Mutating a minibinder against a bacterial ferritin-like protein

The binder covered a mostly helical surface of a bacterial ferritin-like domain-containing protein. Leucine, valine and methionine side chains formed a nonpolar strip there, with basic residues at its margins and a stretch of loop alongside. Every structure and binding outcome described here was computed, and none was measured.

Target sequence: MAKRATKSTKHDVKQELIDGLNEDLNLELEAVLRYLYHSASATGLLGHELREELKADIVGEMNHAVFLADKITALGGELDIKPSMPKKVRTAREMMKIDIAAERQVIANYTARIAQAQECGDRGLAIRLEDMLADETDHAEALERLGR

Starting binder sequence: DEDLDDEIVEVLTKFLSAFNPDDKEELEKFVRGRVDRVDFDDDTQEESVKKRAKKIMKELGLPQSPTILKILITFLKGIFRIFRELREEFEKR

Here is the predicted structure of the unmutated complex.
């Protein structure tokens, strides 16, 4: 990791971080749109429980999105906001599997982003991303408990 | 259709509450009044959505941040498309 940082210009490493933060921002916004769709369409006993978990997470996901957008701008980057629309699925179990998989992707992304922030020497960002990573881990575990 | 609107109002209220509006107690009433009158066919035109987003920001006392505006524009476009798709699915039943 350090060897690649010393071979790359500081501009290149910073741009990679900005690009990654934009990717993460879109995943957070996509999650909120998906939670709306799943909350509105889920049925049955599992569906009622899924709705409660997803609604509890919305404010936190939006706080993450606002932080990421502000940070991208502070780094001199441009916002590239283009979240994917949720896919149509019919059962609460399928919705939950999609939501869990999405949480796992965000966790993987933040893990990589923490390393990139550290490579850029941005300790404050790395610490903040660690807190956000912990939040997403809690979300994933809560959803996994519903599935059992 | 009333259960769908209630869900939409709740999610939108939670979304907007993340921006710390001036009067959180009236937020749900504000959202419900707008959901009932939204023209879903016009939800993807950038300039129309931008005008709506700026109006929402002023009416709710949200910070006049370009960052918040961009997020709100994109979210409104997504939400309006989702509302249209869900209402069409509901009407097929």
């Amino acid at each position: 990791m350090a060897k690649r940082a010393t071979k790359s210009t500081k501009h290149d490493v910073k741009q990679e971080l900005i690009d990654g933060l934009n990717e993460d921002l879109n995943l957070e916004l996509e999650a909120v749109l998906r939670y709306l769709y799943h909350s509105a369409s889920a049925t049955g006993l599992l569906g009622h429980e899924l709705r409660e978990e997803l609604k509890a997470d919305i404010v936190g996901e939006m706080n993450h999105a606002v932080f990421l957008a502000d940070k991208i701008t502070a780094l001199g980057g441009e916002l590239d906001i283009k979240p994917s629309m949720p896919k149509k699925v019919r059962t609460a179990r399928e919705m939950m599997k999609i939501d869990i998989a999405a949480e796992r992707q965000v966790i993987a992304n933040y893990t990589a982003r923490i390393a990139q922030a550290q490579e850029c020497g941005d300790r404050g960002l790395a610490i903040r991303l660690e807190d956000m990573l912990a939040d997403e881990t809690d979300h994933a575990e809560a959803l996994e408990r519903l599935g059992r | 259709d009333e259960d769908l609107d209630d869900e939409i109002v709740e999610v939108l209220t939670k979304f907007l509450s993340a921006f710390n509006p001036d009067d959180k107690e009236e937020l749900e009433k504000f959202v419900r009044g707008r959901v009932d009158r939204v023209d879903f066919d016009d939800d993807t035109q950038e300039e129309s959505v931008k005008k709506r987003a700026k109006k929402i920001m002023k009416e709710l006392g949200l910070p006049q941040s370009p960052t918040i505006l961009k997020i709100l524009i994109t979210f409104l476009k997504g939400i309006f498309r989702i509302f249209r798709e869900l209402r069409e699915e509901f009407e097929k039943r």

The 93-residue binder met this surface with its first and fifth helices. Each variant was compared with the parent sequence, meaning the best design up to that point.

I71L+E85P changed two residues in the binder's fifth helix, where Ile71 touched target Val66 and Glu85 touched target Lys88. This variant was thought to leave the binder less able to bind, and it was dropped. It could not be placed reliably on the target. Proline lacks the backbone hydrogen that a helix uses and may have disturbed the fold, although the two effects were not separated.

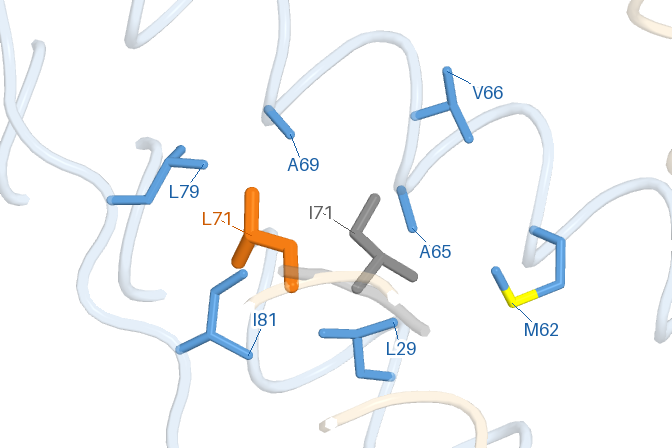
I71L, with the variant laid onto the earlier pose near target Leu29, Val66 and Ala69, showing the old side chain in gray, the new one in orange and target residues in blue. Throughout, dashed lines are the polar contacts of just the one model drawn; the text follows the consensus of the predictions, so the two can differ.

L62I altered a binder loop residue that had no consistent contact with the target. The predicted effect was favorable, and the variant became the parent sequence. Ile62 also stayed clear of the target, so the contacts did not explain the gain.

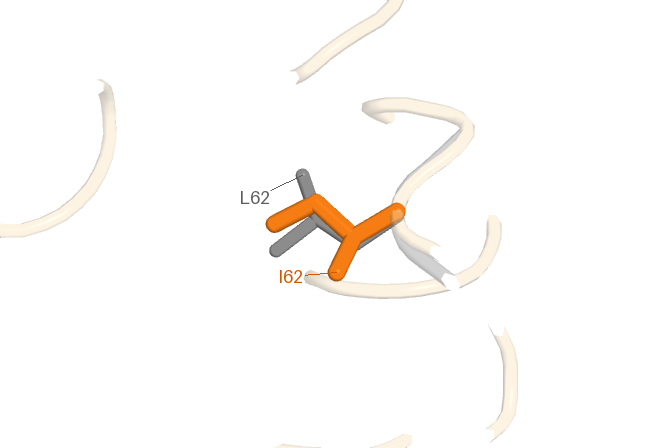
L62I, with no target residue close enough to be drawn.

K14Y replaced a lysine in the binder's first helix that lay against target Lys55, Ile58 and Val59. Judged against the parent sequence, it greatly diminished modelled binding and was set aside. Tyr14 kept only Lys55, while binder Val11 lost target Ile58 and binder Ile82 lost target Leu36. A rigid ring may have followed this surface less well than lysine's flexible chain.

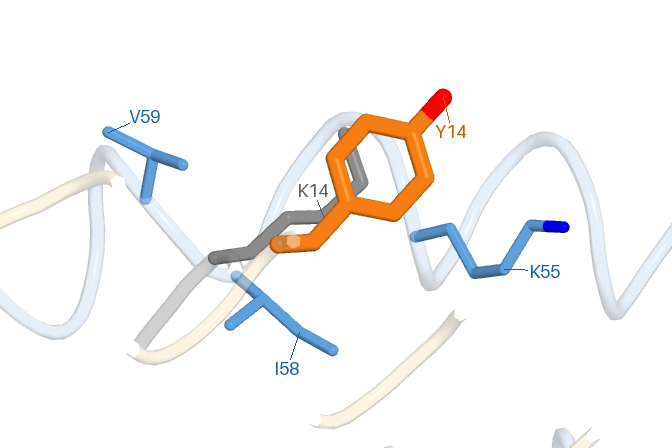
K14Y beside target Lys55, Ile58 and Val59.

A18M lengthened a small binder side chain that rested on target Met62. The variant was predicted to be far less able to bind and was not kept. No dependable pose emerged, so crowding by the longer methionine remained only a possibility.

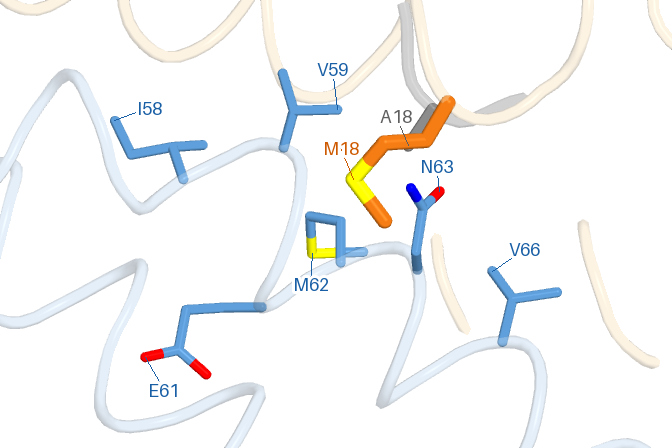
A18M, with the variant laid onto the earlier pose near target Met62, Asn63 and Val66.

A18M+I71L combined mutations at the binder residues touching target Met62 and Val66, respectively. The computed result was unfavorable, and the parent sequence stood. Met18 reached target Met62, Asn63 and Val66, and Leu71 reached Val66 and Ala69, but binder Lys14 lost target Lys55 and Ile58. The new contacts may have come at the expense of the first helix's fit.

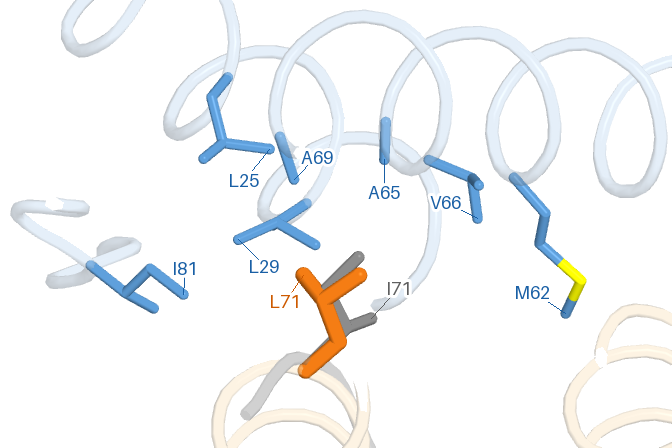
I71L among target Leu29, Met62, Val66 and Ala69.

D3L+K14Y changed binder Asp3, which had no regular target partner, and Lys14, which touched target Lys55, Ile58 and Val59. The pair sharply reduced predicted binding and was discarded. Leu3 found no partner, and Tyr14 again kept only Lys55. Binder Phe75 gained target Leu29 and Met62, while binder Glu7 lost target Ala40. The resemblance to K14Y alone suggested that the tyrosine was the main cost.

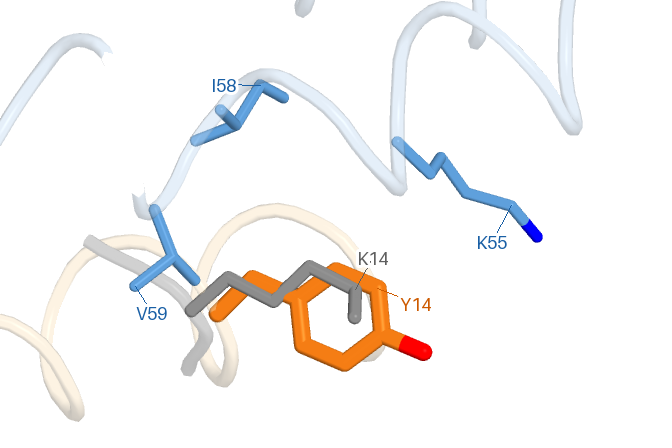
K14Y near target Lys55, Ile58 and Val59.

T67V+F75L changed binder Thr67, next to target Ala69, and binder Phe75, against target Val32 and Leu33. This variant was expected to bind better and became the parent sequence. Val67 kept Ala69, and Leu75 touched target Leu29 and Met62 as well as Val32 and Leu33. Binder Lys14 lost target Val59, and binder Phe19 lost target Val66. Replacing a hydroxyl with a methyl plausibly suited the alanine, and leucine may have nestled into the nonpolar strip more easily than a flat ring. Neither mutation was tested alone.

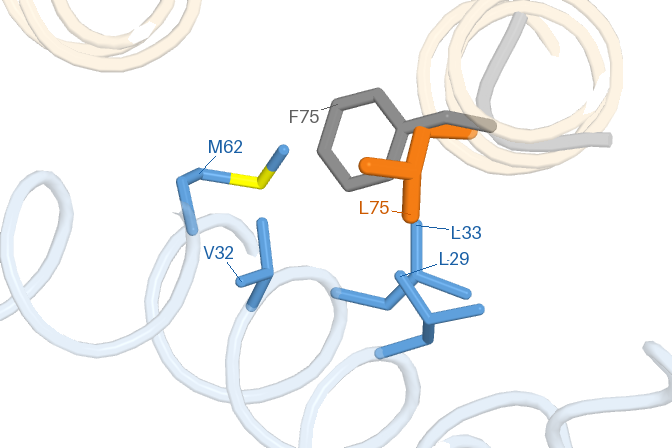
F75L among target Leu29, Val32, Leu33 and Met62.

K14Y+E85D replaced binder Lys14, which now touched only target Lys55, and Glu85, which formed a salt bridge with target Lys88. The predicted effect was roughly neutral, and the parent sequence was retained. Tyr14 kept Lys55, the shorter Asp85 no longer held Lys88, and binder Glu7 lost its salt bridge to Lys55. Tyrosine perhaps cost less here because Lys14 had less to lose, though it was unclear why the broken bridges mattered so little.

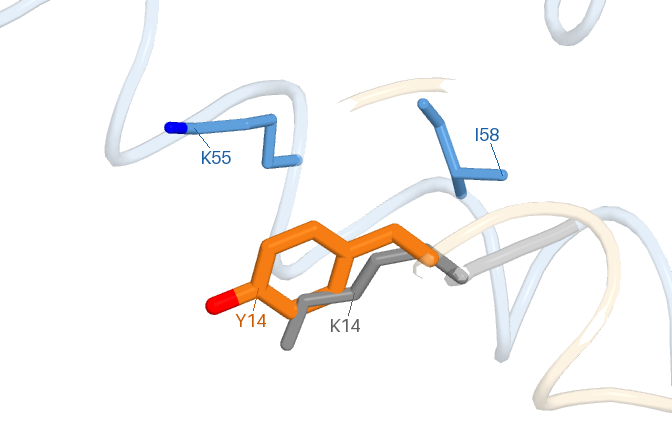
K14Y next to target Lys55 and Ile58.

E7I+F15N changed binder Glu7, which touched target Arg51 and paired with Lys55, and binder Phe15, which lay on target Met62. Relative to the parent sequence, modelled binding fell steeply, and the variant was dropped. Neither new residue held a target contact, and binder Val11 and Ala18 lost target Lys55 and Met62, respectively. Removing both a complementary charge and a nonpolar ring probably loosened the first helix, with the share of each unknown.

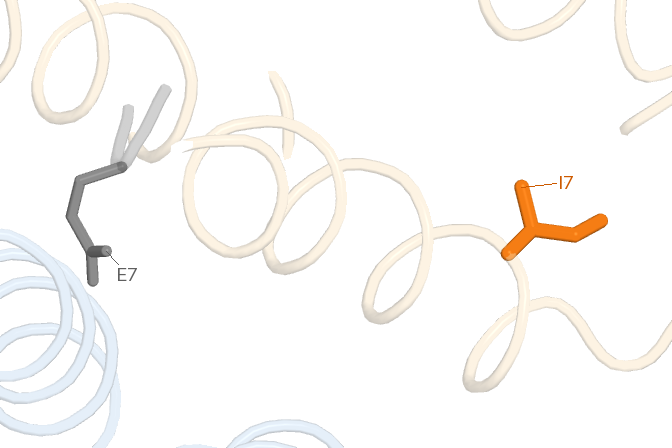
E7I, with the old binder laid onto the new pose and no target residue near enough to be drawn.

L86F enlarged the binder residue that sat against target Tyr37. The variant was thought to be much less able to bind and was not carried forward. Phe86 still touched Tyr37, but in the first helix binder Val11 lost target Lys55, and Ala18 and Phe19 both lost target Met62. The bulkier ring may have tilted the binder, spoiling contacts some distance away.

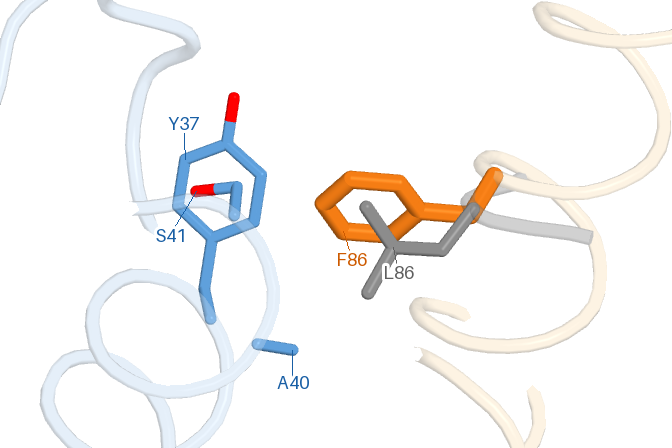
L86F beside target Tyr37, Ala40 and Ser41.

A18M+G78E enlarged binder Ala18, now touching target Val59 and Met62, and binder Gly78, which only grazed target Leu33 and Met85. The prediction was strongly unfavorable, leaving the parent sequence unchanged. Met18 kept the alanine's partners, and Glu78 pressed against Leu33 and Met85. Binder Ile71 gained target Met62, while binder Leu75 lost target Val32. A carboxylate among nonpolar groups was a likely cost, but the methionine could also have contributed.

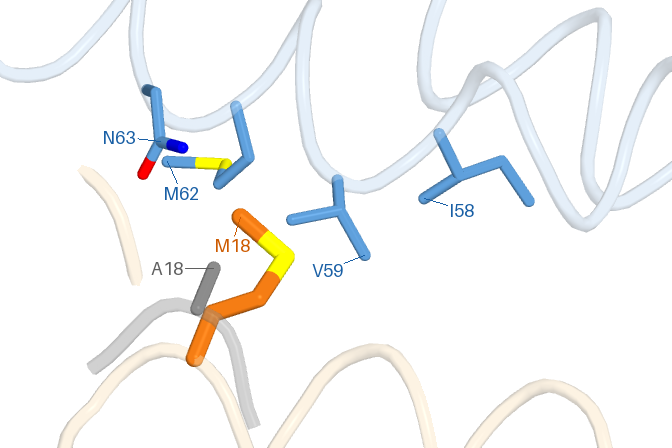
A18M near target Val59, Met62 and Asn63.

E7K+L86S reversed the charge of binder Glu7, the partner of target Arg51 and Lys55, and shortened binder Leu86, the partner of target Tyr37. Together they greatly weakened computed binding and were discarded. The complex had no trustworthy arrangement. Lysine would be expected to repel the basic patch, and serine would offer little nonpolar surface to the tyrosine, so either could have been responsible.

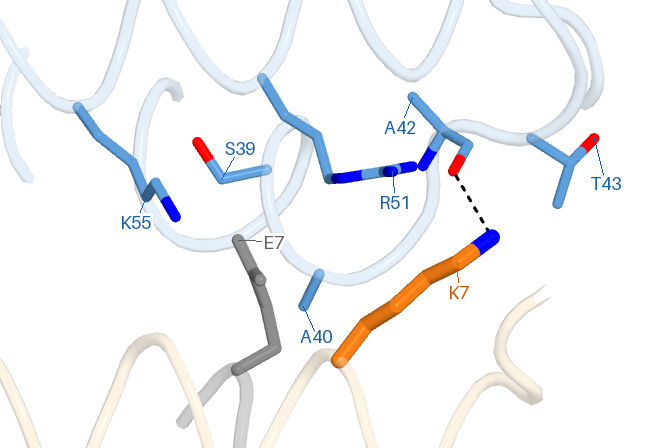
E7K near target Ala40, Arg51 and Lys55.

A18M+I71L was applied to the current parent sequence, in which binder Ala18 touched target Val59 and Met62 and binder Ile71 touched target Val66. The variant was predicted to be better able to bind and became the parent sequence. Met18 lay across target Met62, Asn63 and Val66, and Leu71 reached Leu29 along with Val66 and Ala69. Binder Lys14 gained a hydrogen bond to the backbone of target Lys55 and contacts with Val59 and Met62. Binder Glu7, Val11 and Phe19 lost target Arg51, Lys55 and Met62, respectively. The same pair had been unfavorable in the predictions before T67V+F75L, so those changes apparently let it fit, perhaps because the smaller Leu75 left room around target Leu29 and Met62.

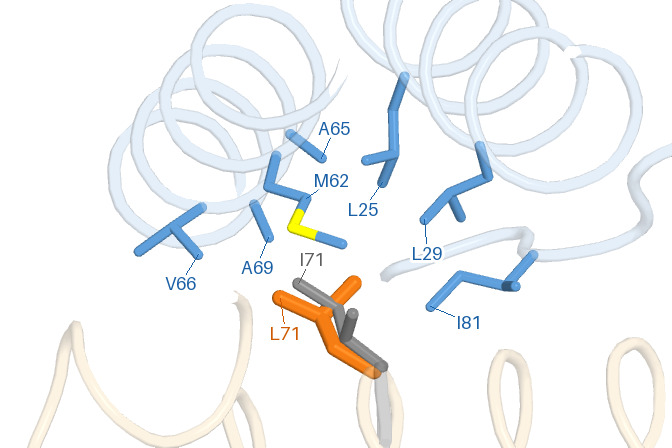
I71L surrounded by target Leu29, Met62, Val66 and Ala69.

V11I+K14Y changed binder Val11, against target Leu36 and Ile58, and Lys14, with its backbone hydrogen bond to target Lys55 and contacts with Val59 and Met62. The modelled effect was unfavorable, and the variant was dropped. Ile11 added target Met62 and binder Val67 gained target Leu79, but Tyr14 kept only Val59. Binder Glu7 lost its salt bridge to Lys55, Glu10 lost its packing there, and Leu75 lost target Val32. The weakened hold around Lys55 probably outweighed the added contacts.

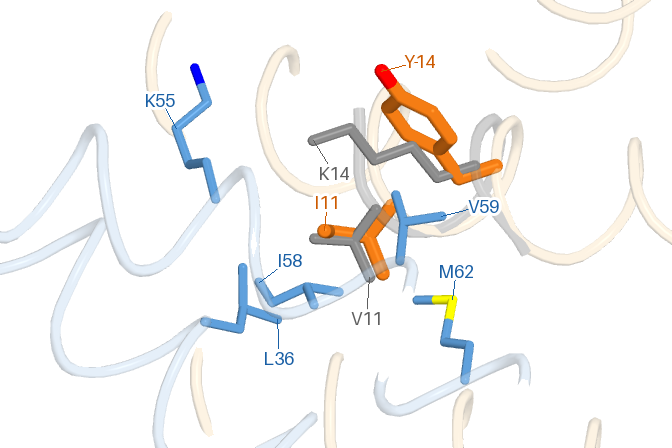
V11I+K14Y facing target Leu36, Lys55, Ile58, Val59 and Met62.

K70G removed the binder side chain that lay along target Leu79. Compared with the parent sequence, it diminished predicted binding and was not kept. Gly70 merely brushed target Ile81. Lysine's hydrocarbon stem had probably served as nonpolar cover for Leu79, and glycine may also have weakened the helix.

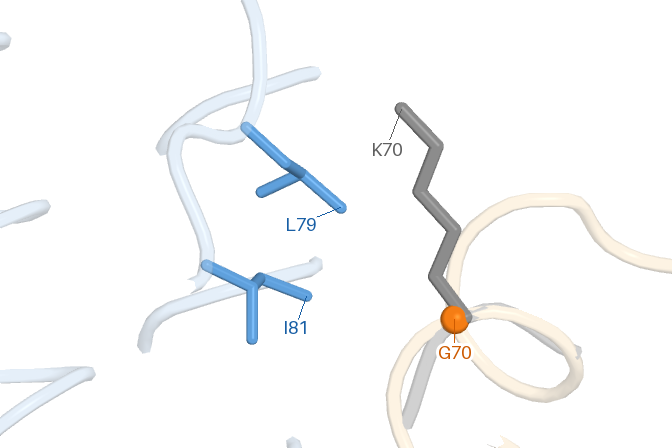
K70G near target Leu79 and Ile81.

The best design overall carried A18M+L62I+T67V+I71L+F75L. It had a confidently modelled interface and was predicted to bind far better than the starting binder.

Final binder sequence: DEDLDDEIVEVLTKFLSMFNPDDKEELEKFVRGRVDRVDFDDDTQEESVKKRAKKIMKELGIPQSPVILKLLITLLKGIFRIFRELREEFEKR

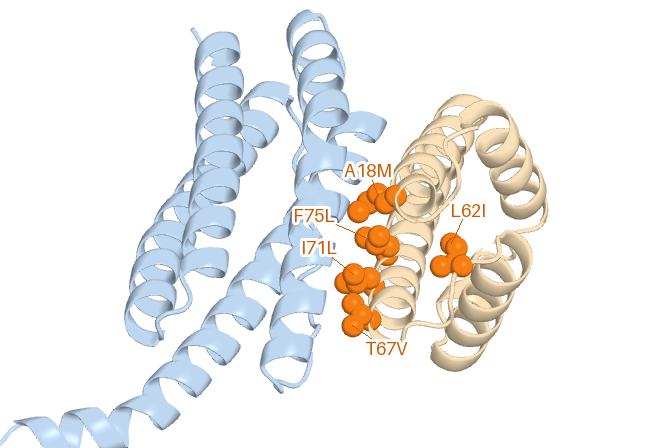
The whole final complex, with the target in pale blue, the binder in pale orange and side chains that differ from the start as orange spheres.

For this target, the predictions favored a nonpolar center with acidic edges. In the binder's first helix, Glu7 and Glu10 paired with target Lys55, and flexible Lys14 bonded to that residue's backbone. Val11 covered target Leu36 and Ile58, while Phe15 and Met18 covered target Met62. In the fifth helix, the predictions favored aliphatic Val67, Leu71 and Leu75 over target Ala69, Val66, Leu29 and Val32, a long side chain at position 70 over target Leu79, and leucine at position 86 against target Tyr37. Binder Ile82 also met Tyr37 and the loop at target Met85 and Pro86, and binder Glu89 paired with target Lys88.

The predictions argued against aromatic rings at binder positions 14 and 86 and glycine at 70. Less certainly, since these came in pairs, they disfavored losing the acid at 7, polar residues at 15 or 86, a charge at 78 and proline at 85. Met18 and Leu71 were favored only together with Val67 and Leu75, so these nonpolar positions were best chosen as a set.